Shaping a minibinder for a Phaeodactylibacter sorting domain protein

How can a small helical protein grip a surface where greasy side chains sit among charged and polar ones? The secretion system C-terminal sorting domain-containing protein from Phaeodactylibacter poses this problem. Its strands mix hydrophobic residues with arginine and lysine, beside loops rich in asparagine, and any polar group a binder buries needs a replacement for the water it loses. Nothing here is measured: all structures and effects on binding are computed.

Target sequence: MMKWIKTGALASLFALITFAAQANTTDNSPMRLLSKVMPDQTLRIQLVNLQQQTATVELTDMNGKTLHRDLIKNHNGYARIYDLNEVEDGRYLLTAKQGDDEVIVVVRIKDGTIMTSDKTRK

Starting binder, 69 residues: SIEEVKERLRKVIEEAAKYDEKEAYVDYLFDMALEIEDDEDKNIVFDLINKVVQAKSPEEAEQVLKEFL

Backbone model:
Amino acid sequence: MMKWIKTGALASLFALITFAAQANTTDNSPMRLLSKVMPDQTLRIQLVNLQQQTATVELTDMNGKTLHRDLIKNHNGYARIYDLNEVEDGRYLLTAKQGDDEVIVVVRIKDGTIMTSDKTRK
Amino acid sequence: SIEEVKERLRKVIEEAAKYDEKEAYVDYLFDMALEIEDDEDKNIVFDLINKVVQAKSPEEAEQVLKEFL
């Protein structure tokens, strides 16, 4: 009788503590955006942890003109090489969206050099 | 197939290990993800990438990939 009561009570209390700890430590975006500038004037873009939920990635100029857009469904991630060799110098926005989660990177092209900003999460 | 993923993954580990940095594993897995056309196999690779990007060292990255094998 007493052995059962002690075991059940401890297991329940431990589970509650575990859930509270997880809730307090989370800055949980369901996805991450990774970018890498390559020497050949290309940009490697990855999304990770999509969990097969619908996502979009879009490259636009500062006026909102779309240069490229992908709709991603049924995948756990995304990988693409963006060839920017014939893209005019200037600033561009790379935006990844999934539900309420949005990550933005500013892409600058100057004299054949690609530079990226830190990611801005909204 | 899972066998094809494992065969390619062995090559990724062999090549990336030469660089002693976690980013080499991410780079080679990126290339692997581009080459694989089967959606189920791609998703396995994307899950491996997600684990490797969370690794704290090249040794941990390698261990994550070897555990899949």

The binder lays helix 2 against the target's strands, while helix 3 reaches across strand and loop. Residues belong to the binder unless marked as the target's. Each mutant is built on, and compared with, the working design, meaning the best so far.

The first mutant is D31T+F46N+I49M. On helix 2, D31 forms a salt bridge with target R44. On helix 3, F46 lies across target N76, G77, Y78 and A79, and I49 grazes target Q46 and V48. Under these swaps, predicted affinity falls steeply. No reliable bound arrangement emerges. Losing the ring is a plausible cause, but the three effects cannot be separated.

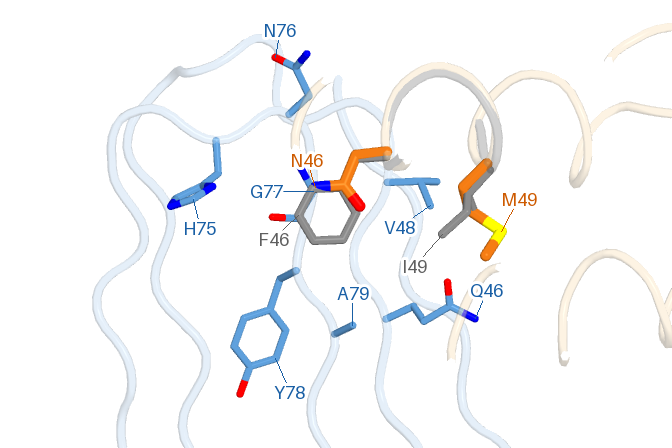
F46N and I49M are overlaid on the earlier pose near target Q46, V48 and H75 to A79, with old side chains gray, new ones orange and target residues blue. Each close-up shows one of several predicted models, with close polar atoms joined by dashes; the text counts only contacts that most of the models share.

D39H+F46T+V53F changes the same ring along with D39, which rests against target H75, and V53, which brushes target R32, L34 and V48. The change seems to hurt modelled binding badly. The binder's placement becomes uncertain. Threonine probably covers too little surface, though either companion swap could contribute.

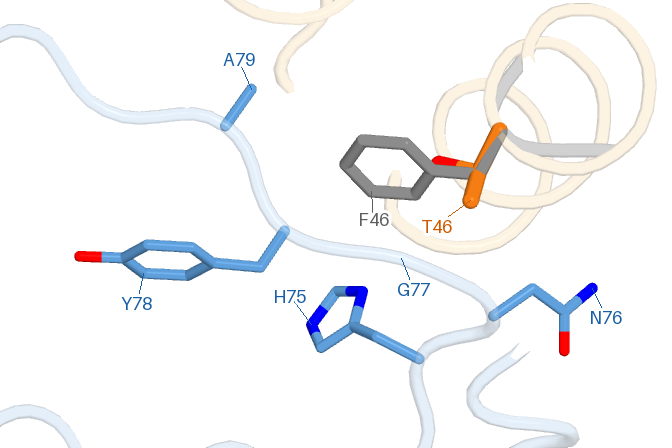
F46T is overlaid on the earlier pose beside target H75 to A79.

F46K alters only the ring that covers target N76 to A79. Carrying it, the binder is predicted to bind far worse than the working design. Again no dependable pose appears, and now one position is responsible. Target G77 has no side chain, so it likely leaves a flat patch suited to a ring, where a flexible, charged lysine would be costly to bury.

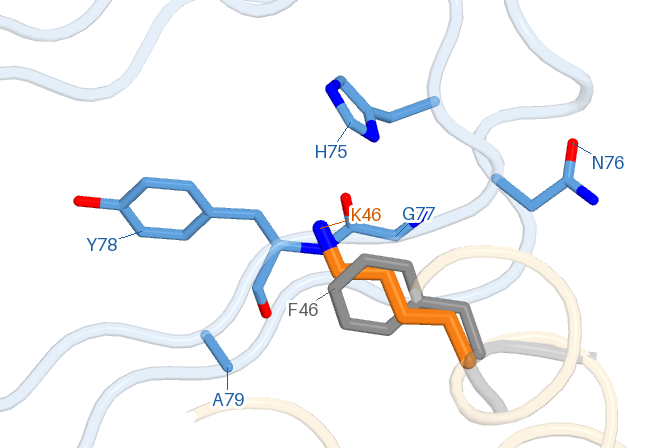
F46K is superimposed on the earlier pose at target H75 to A79.

K42S+F46W enlarges that ring and shortens K42, which only skims target H75. Under this pair, computed affinity drops sharply. The complex is too uncertain to read. Tryptophan may be too bulky for the patch, although the lost lysine clouds that inference.

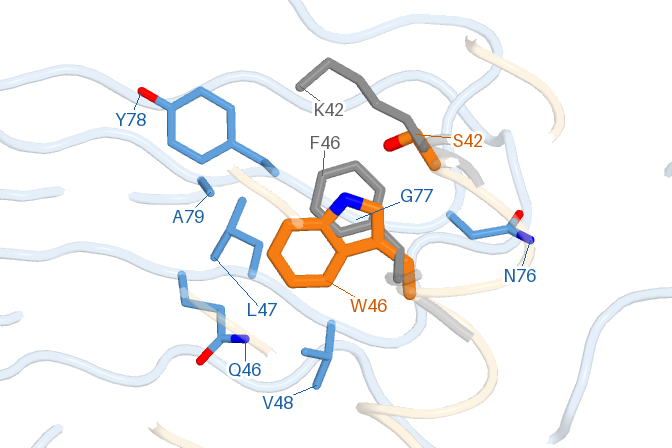
F46W and K42S appear with target Q46 to V48 and N76 to A79.

F30T+N43L+Q54R involves both interface helices. F30 sits against target R44, Q46, A79 and I81, N43 hydrogen bonds to the backbone of target N74 and N76, and Q54 just reaches target R32. The change seems to do great harm to predicted binding. No trustworthy pose remains. Threonine offers less surface, leucine's side chain cannot hydrogen bond, and arginine brings like charges together, so any of them might be responsible.

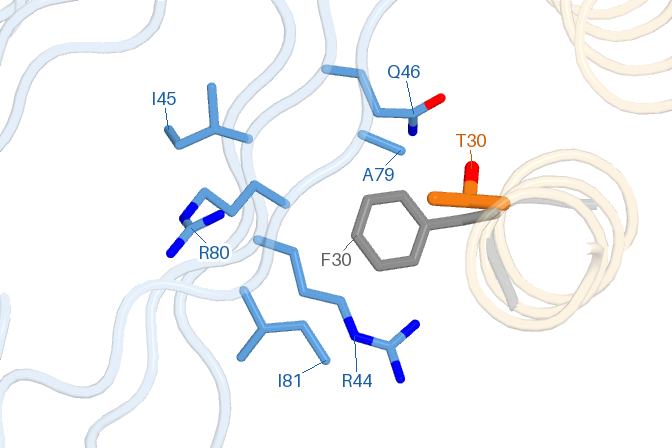
F30T is overlaid on the earlier pose among target R44 to Q46 and A79 to I81.

Q54W replaces only the helix 3 glutamine at the edge of target R32. With this swap, the binder is expected to bind worse than the working design. Tryptophan makes the same glancing contact, so the contacts do not explain the loss.

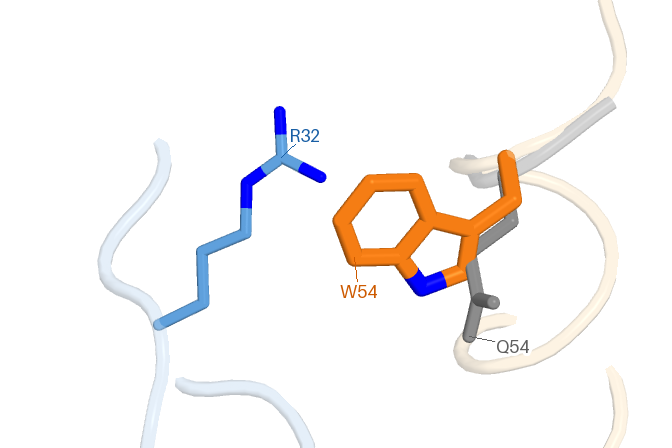
Q54W is shown by target R32, with the old binder overlaid on the new pose.

D27Y+N43Q+V53F changes D27, which pairs with target K36, along with N43 at the target's loop backbone and the lightly touching V53. Under these swaps, modelled affinity moves far downward. The binder finds no convincing placement. Glutamine's extra carbon could misplace the amide, but the lost charge or added bulk could matter as much.

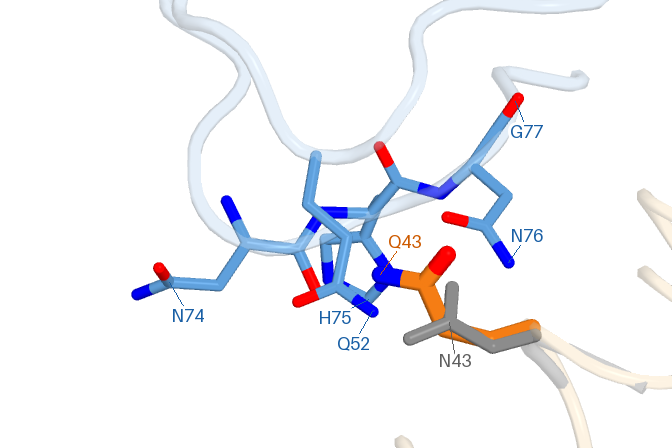
N43Q is overlaid on the earlier pose near target Q52 and N74 to G77.

D31V removes the acid that pairs with target R44. The change seems to hurt predicted binding. Valine hardly reaches the arginine, and F46 loses its contact with target A79. The salt bridge probably helps seat the binder, although a pose survives without it.

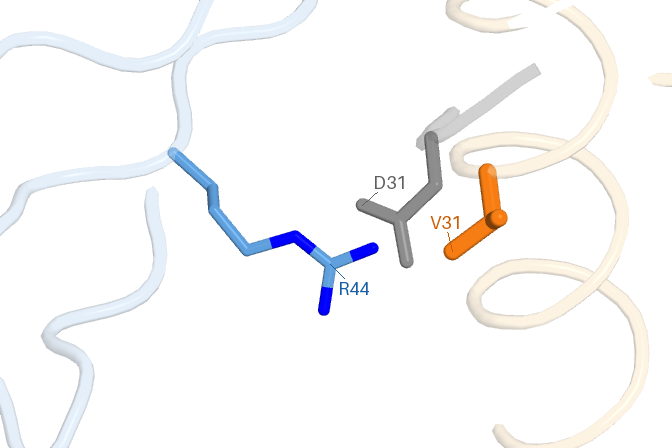
D31V is shown beside target R44.

L34I+N43R alters L34, on helix 2 against target A79 and I81, and N43, which bonds to the loop backbone and nestles against target H75 and N76. Carrying both, the binder is computed to bind worse than the working design. I34 loses target I81, while R43 keeps target N74 and H75 but loses N76. New hydrogen bonds, from D39 to target H75 and from N50 to the backbone of target N49, apparently fail to offset a poorer fit at one or both sites.

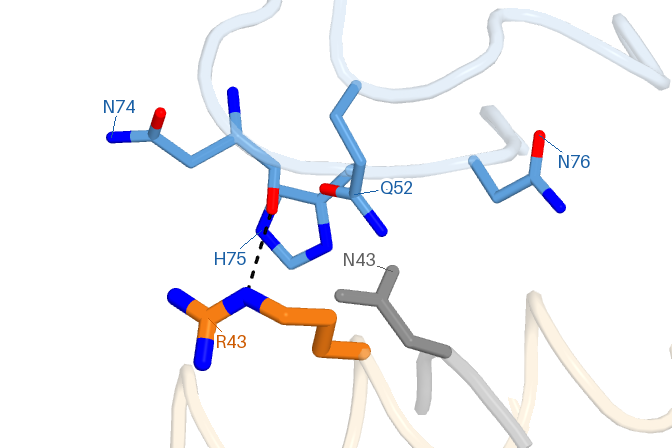
N43R appears with target Q52 and N74 to H75 and N76.

F46Y+N50Y adds a hydroxyl to the ring over target N76 to A79 and replaces N50, a turn along helix 3, which leans on target N49. Under this pair, predicted affinity moves upward, and the mutant becomes the working design. Y46 covers target H75 to Y78, while Y50 lies against target V48 and N49 and hydrogen bonds to the latter. A ring with a polar tip plausibly suits this mixed surface, though neither swap can be credited alone.

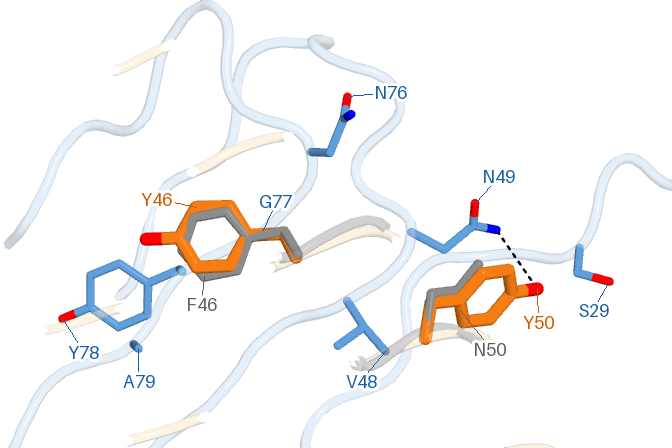
F46Y and N50Y appear with target S29, V48, N49 and N76 to A79.

Y46A cuts the ring covering target H75 to Y78 back to a methyl group. The change seems to damage computed binding severely. No reliable pose is found. Together with F46K, this suggests that the ring anchors the interface.

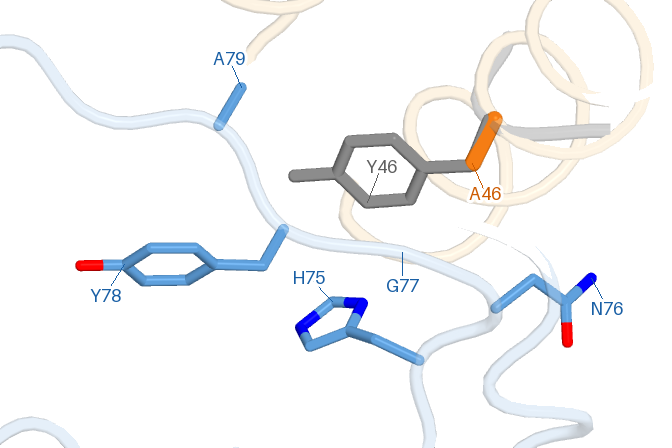
Y46A is overlaid on the earlier pose at target H75 to A79.

Y50Q replaces the tyrosine touching target V48 and N49. Carrying it, the binder is predicted to bind much worse than the working design. Glutamine still touches and hydrogen bonds to target N49, but misses target V48. The hydrogen bond thus appears insufficient without the ring's hydrophobic contact.

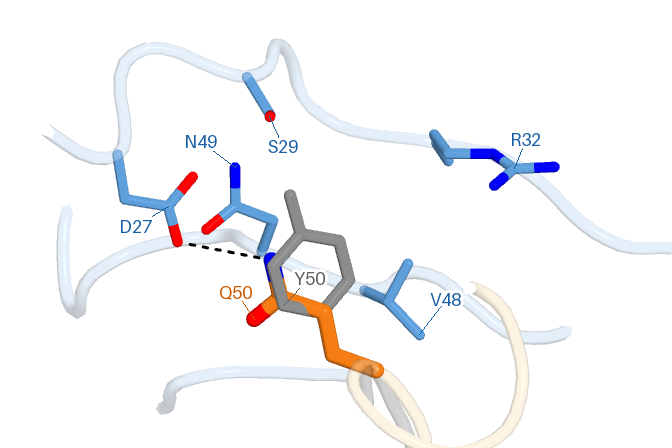
Y50Q is shown among target D27, S29, R32, V48 and N49.

E4L+V26I+Q54E spans all three helices. E4 has no lasting target contact, V26 grazes target Q46, and Q54 grazes target R32. Under these swaps, modelled affinity rises, and all three are carried forward. I26 still only brushes target Q46, and neither L4 nor E54 holds a steady contact, but V53 now settles on target L34. Subtle repacking or extra negative charge near a basic surface might help, but the contacts give no clear answer.

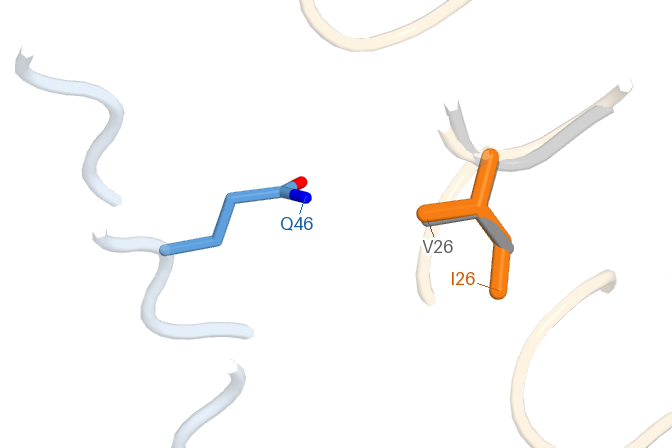
V26I is shown near target Q46, with the old binder overlaid on the new pose.

N43S+Y46F shortens the asparagine bonded to the backbone of target N74 and N76, and removes the hydroxyl from the ring on target N76 to Y78. The change seems to hurt greatly in the prediction. The binder shifts, leaving S43 without a steady partner and F46 against target S117 and D118. D39 and D47 lose the loop, and Y50 loses a hydrogen bond it had made to target D27. Since phenylalanine fits the original site in the starting design, serine is the likelier cause, though it is not isolated.

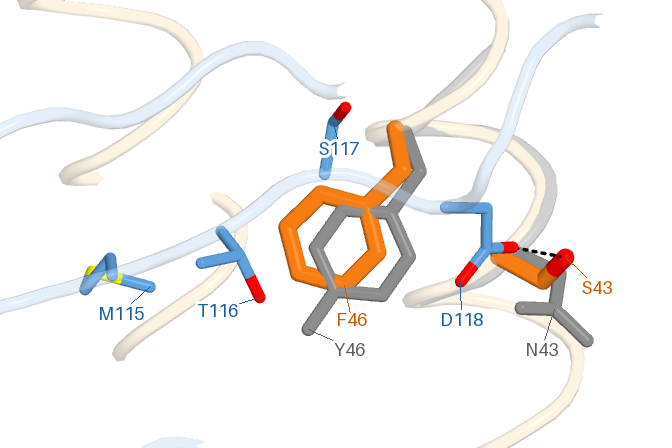
Y46F and N43S appear near target M115 to D118, with the old binder overlaid on the new pose.

D39G+N43S shortens the same asparagine and removes the side chain resting on target H75. With this pair, the binder is expected to bind worse than the working design. The pose shifts again, and S43 bonds to target D118. D47 leaves target N76, and Y50 loses its hydrogen bonds to target D27 and N49. Both shifted mutants share a serine that may be too short to hold the loop, though glycine could also loosen helix 3.

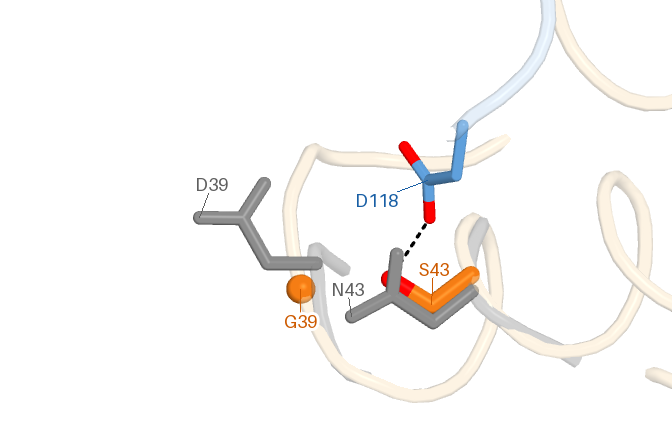
N43S and D39G appear with target D118, with the old binder overlaid on the new pose.

I49Q replaces a helix 3 isoleucine that by now rests on target V48. Under this swap, predicted affinity moves upward, making this the working design. Q49 only skims target Q46 and V48, while V53 gains contact with target V48 and D39 stops packing against target H75. Perhaps an unbranched polar side chain suits this margin and lets V53 settle closer.

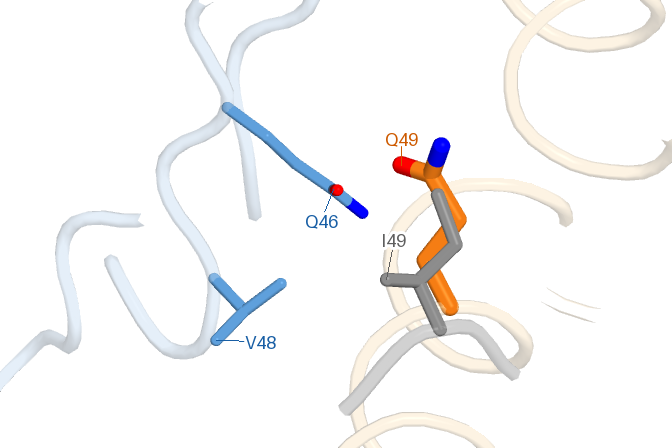
I49Q is shown beside target Q46 and V48.

The best design overall carries E4L+V26I+F46Y+I49Q+N50Y+Q54E and is predicted to bind far better than the start.

Final sequence: SIELVKERLRKVIEEAAKYDEKEAYIDYLFDMALEIEDDEDKNIVYDLQYKVVEAKSPEEAEQVLKEFL

In its confidently modelled complex, E23 and D27 each form salt bridges with target K36 and R44. E54 now pairs with target R32, and D39 and D47 hydrogen bond to target H75 and N76, respectively.

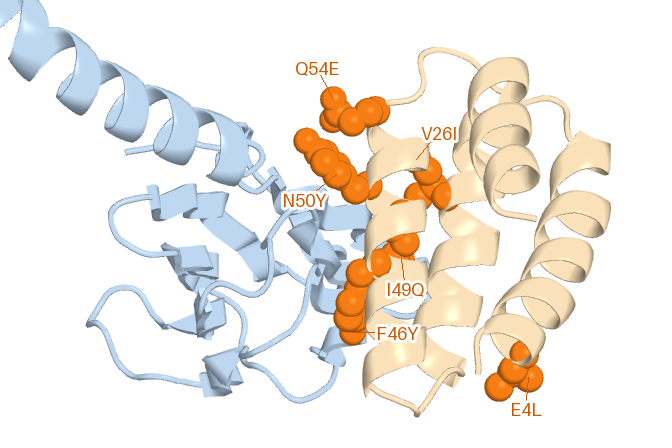
The final complex shows the target in pale blue and the binder in pale orange, with side chains changed from the start as orange spheres.

The predictions favor a binder with two rings on helix 3: tyrosine or phenylalanine at 46 over target G77, and tyrosine at 50 against target V48 and N49. They also favor keeping N43 for the loop backbone and the hydrophobic F30, L34 and V53 for the strands, although that evidence comes from combined swaps. Glutamine is preferred to isoleucine at 49. Acidic side chains suit the approaches to target R32, K36 and R44, with D31 the one tested alone. The swaps to avoid are alanine or lysine at 46, glutamine at 50, valine at 31 and tryptophan at 54, and, less certainly, tryptophan at 46 or anything that changes the reach of the amide at 43.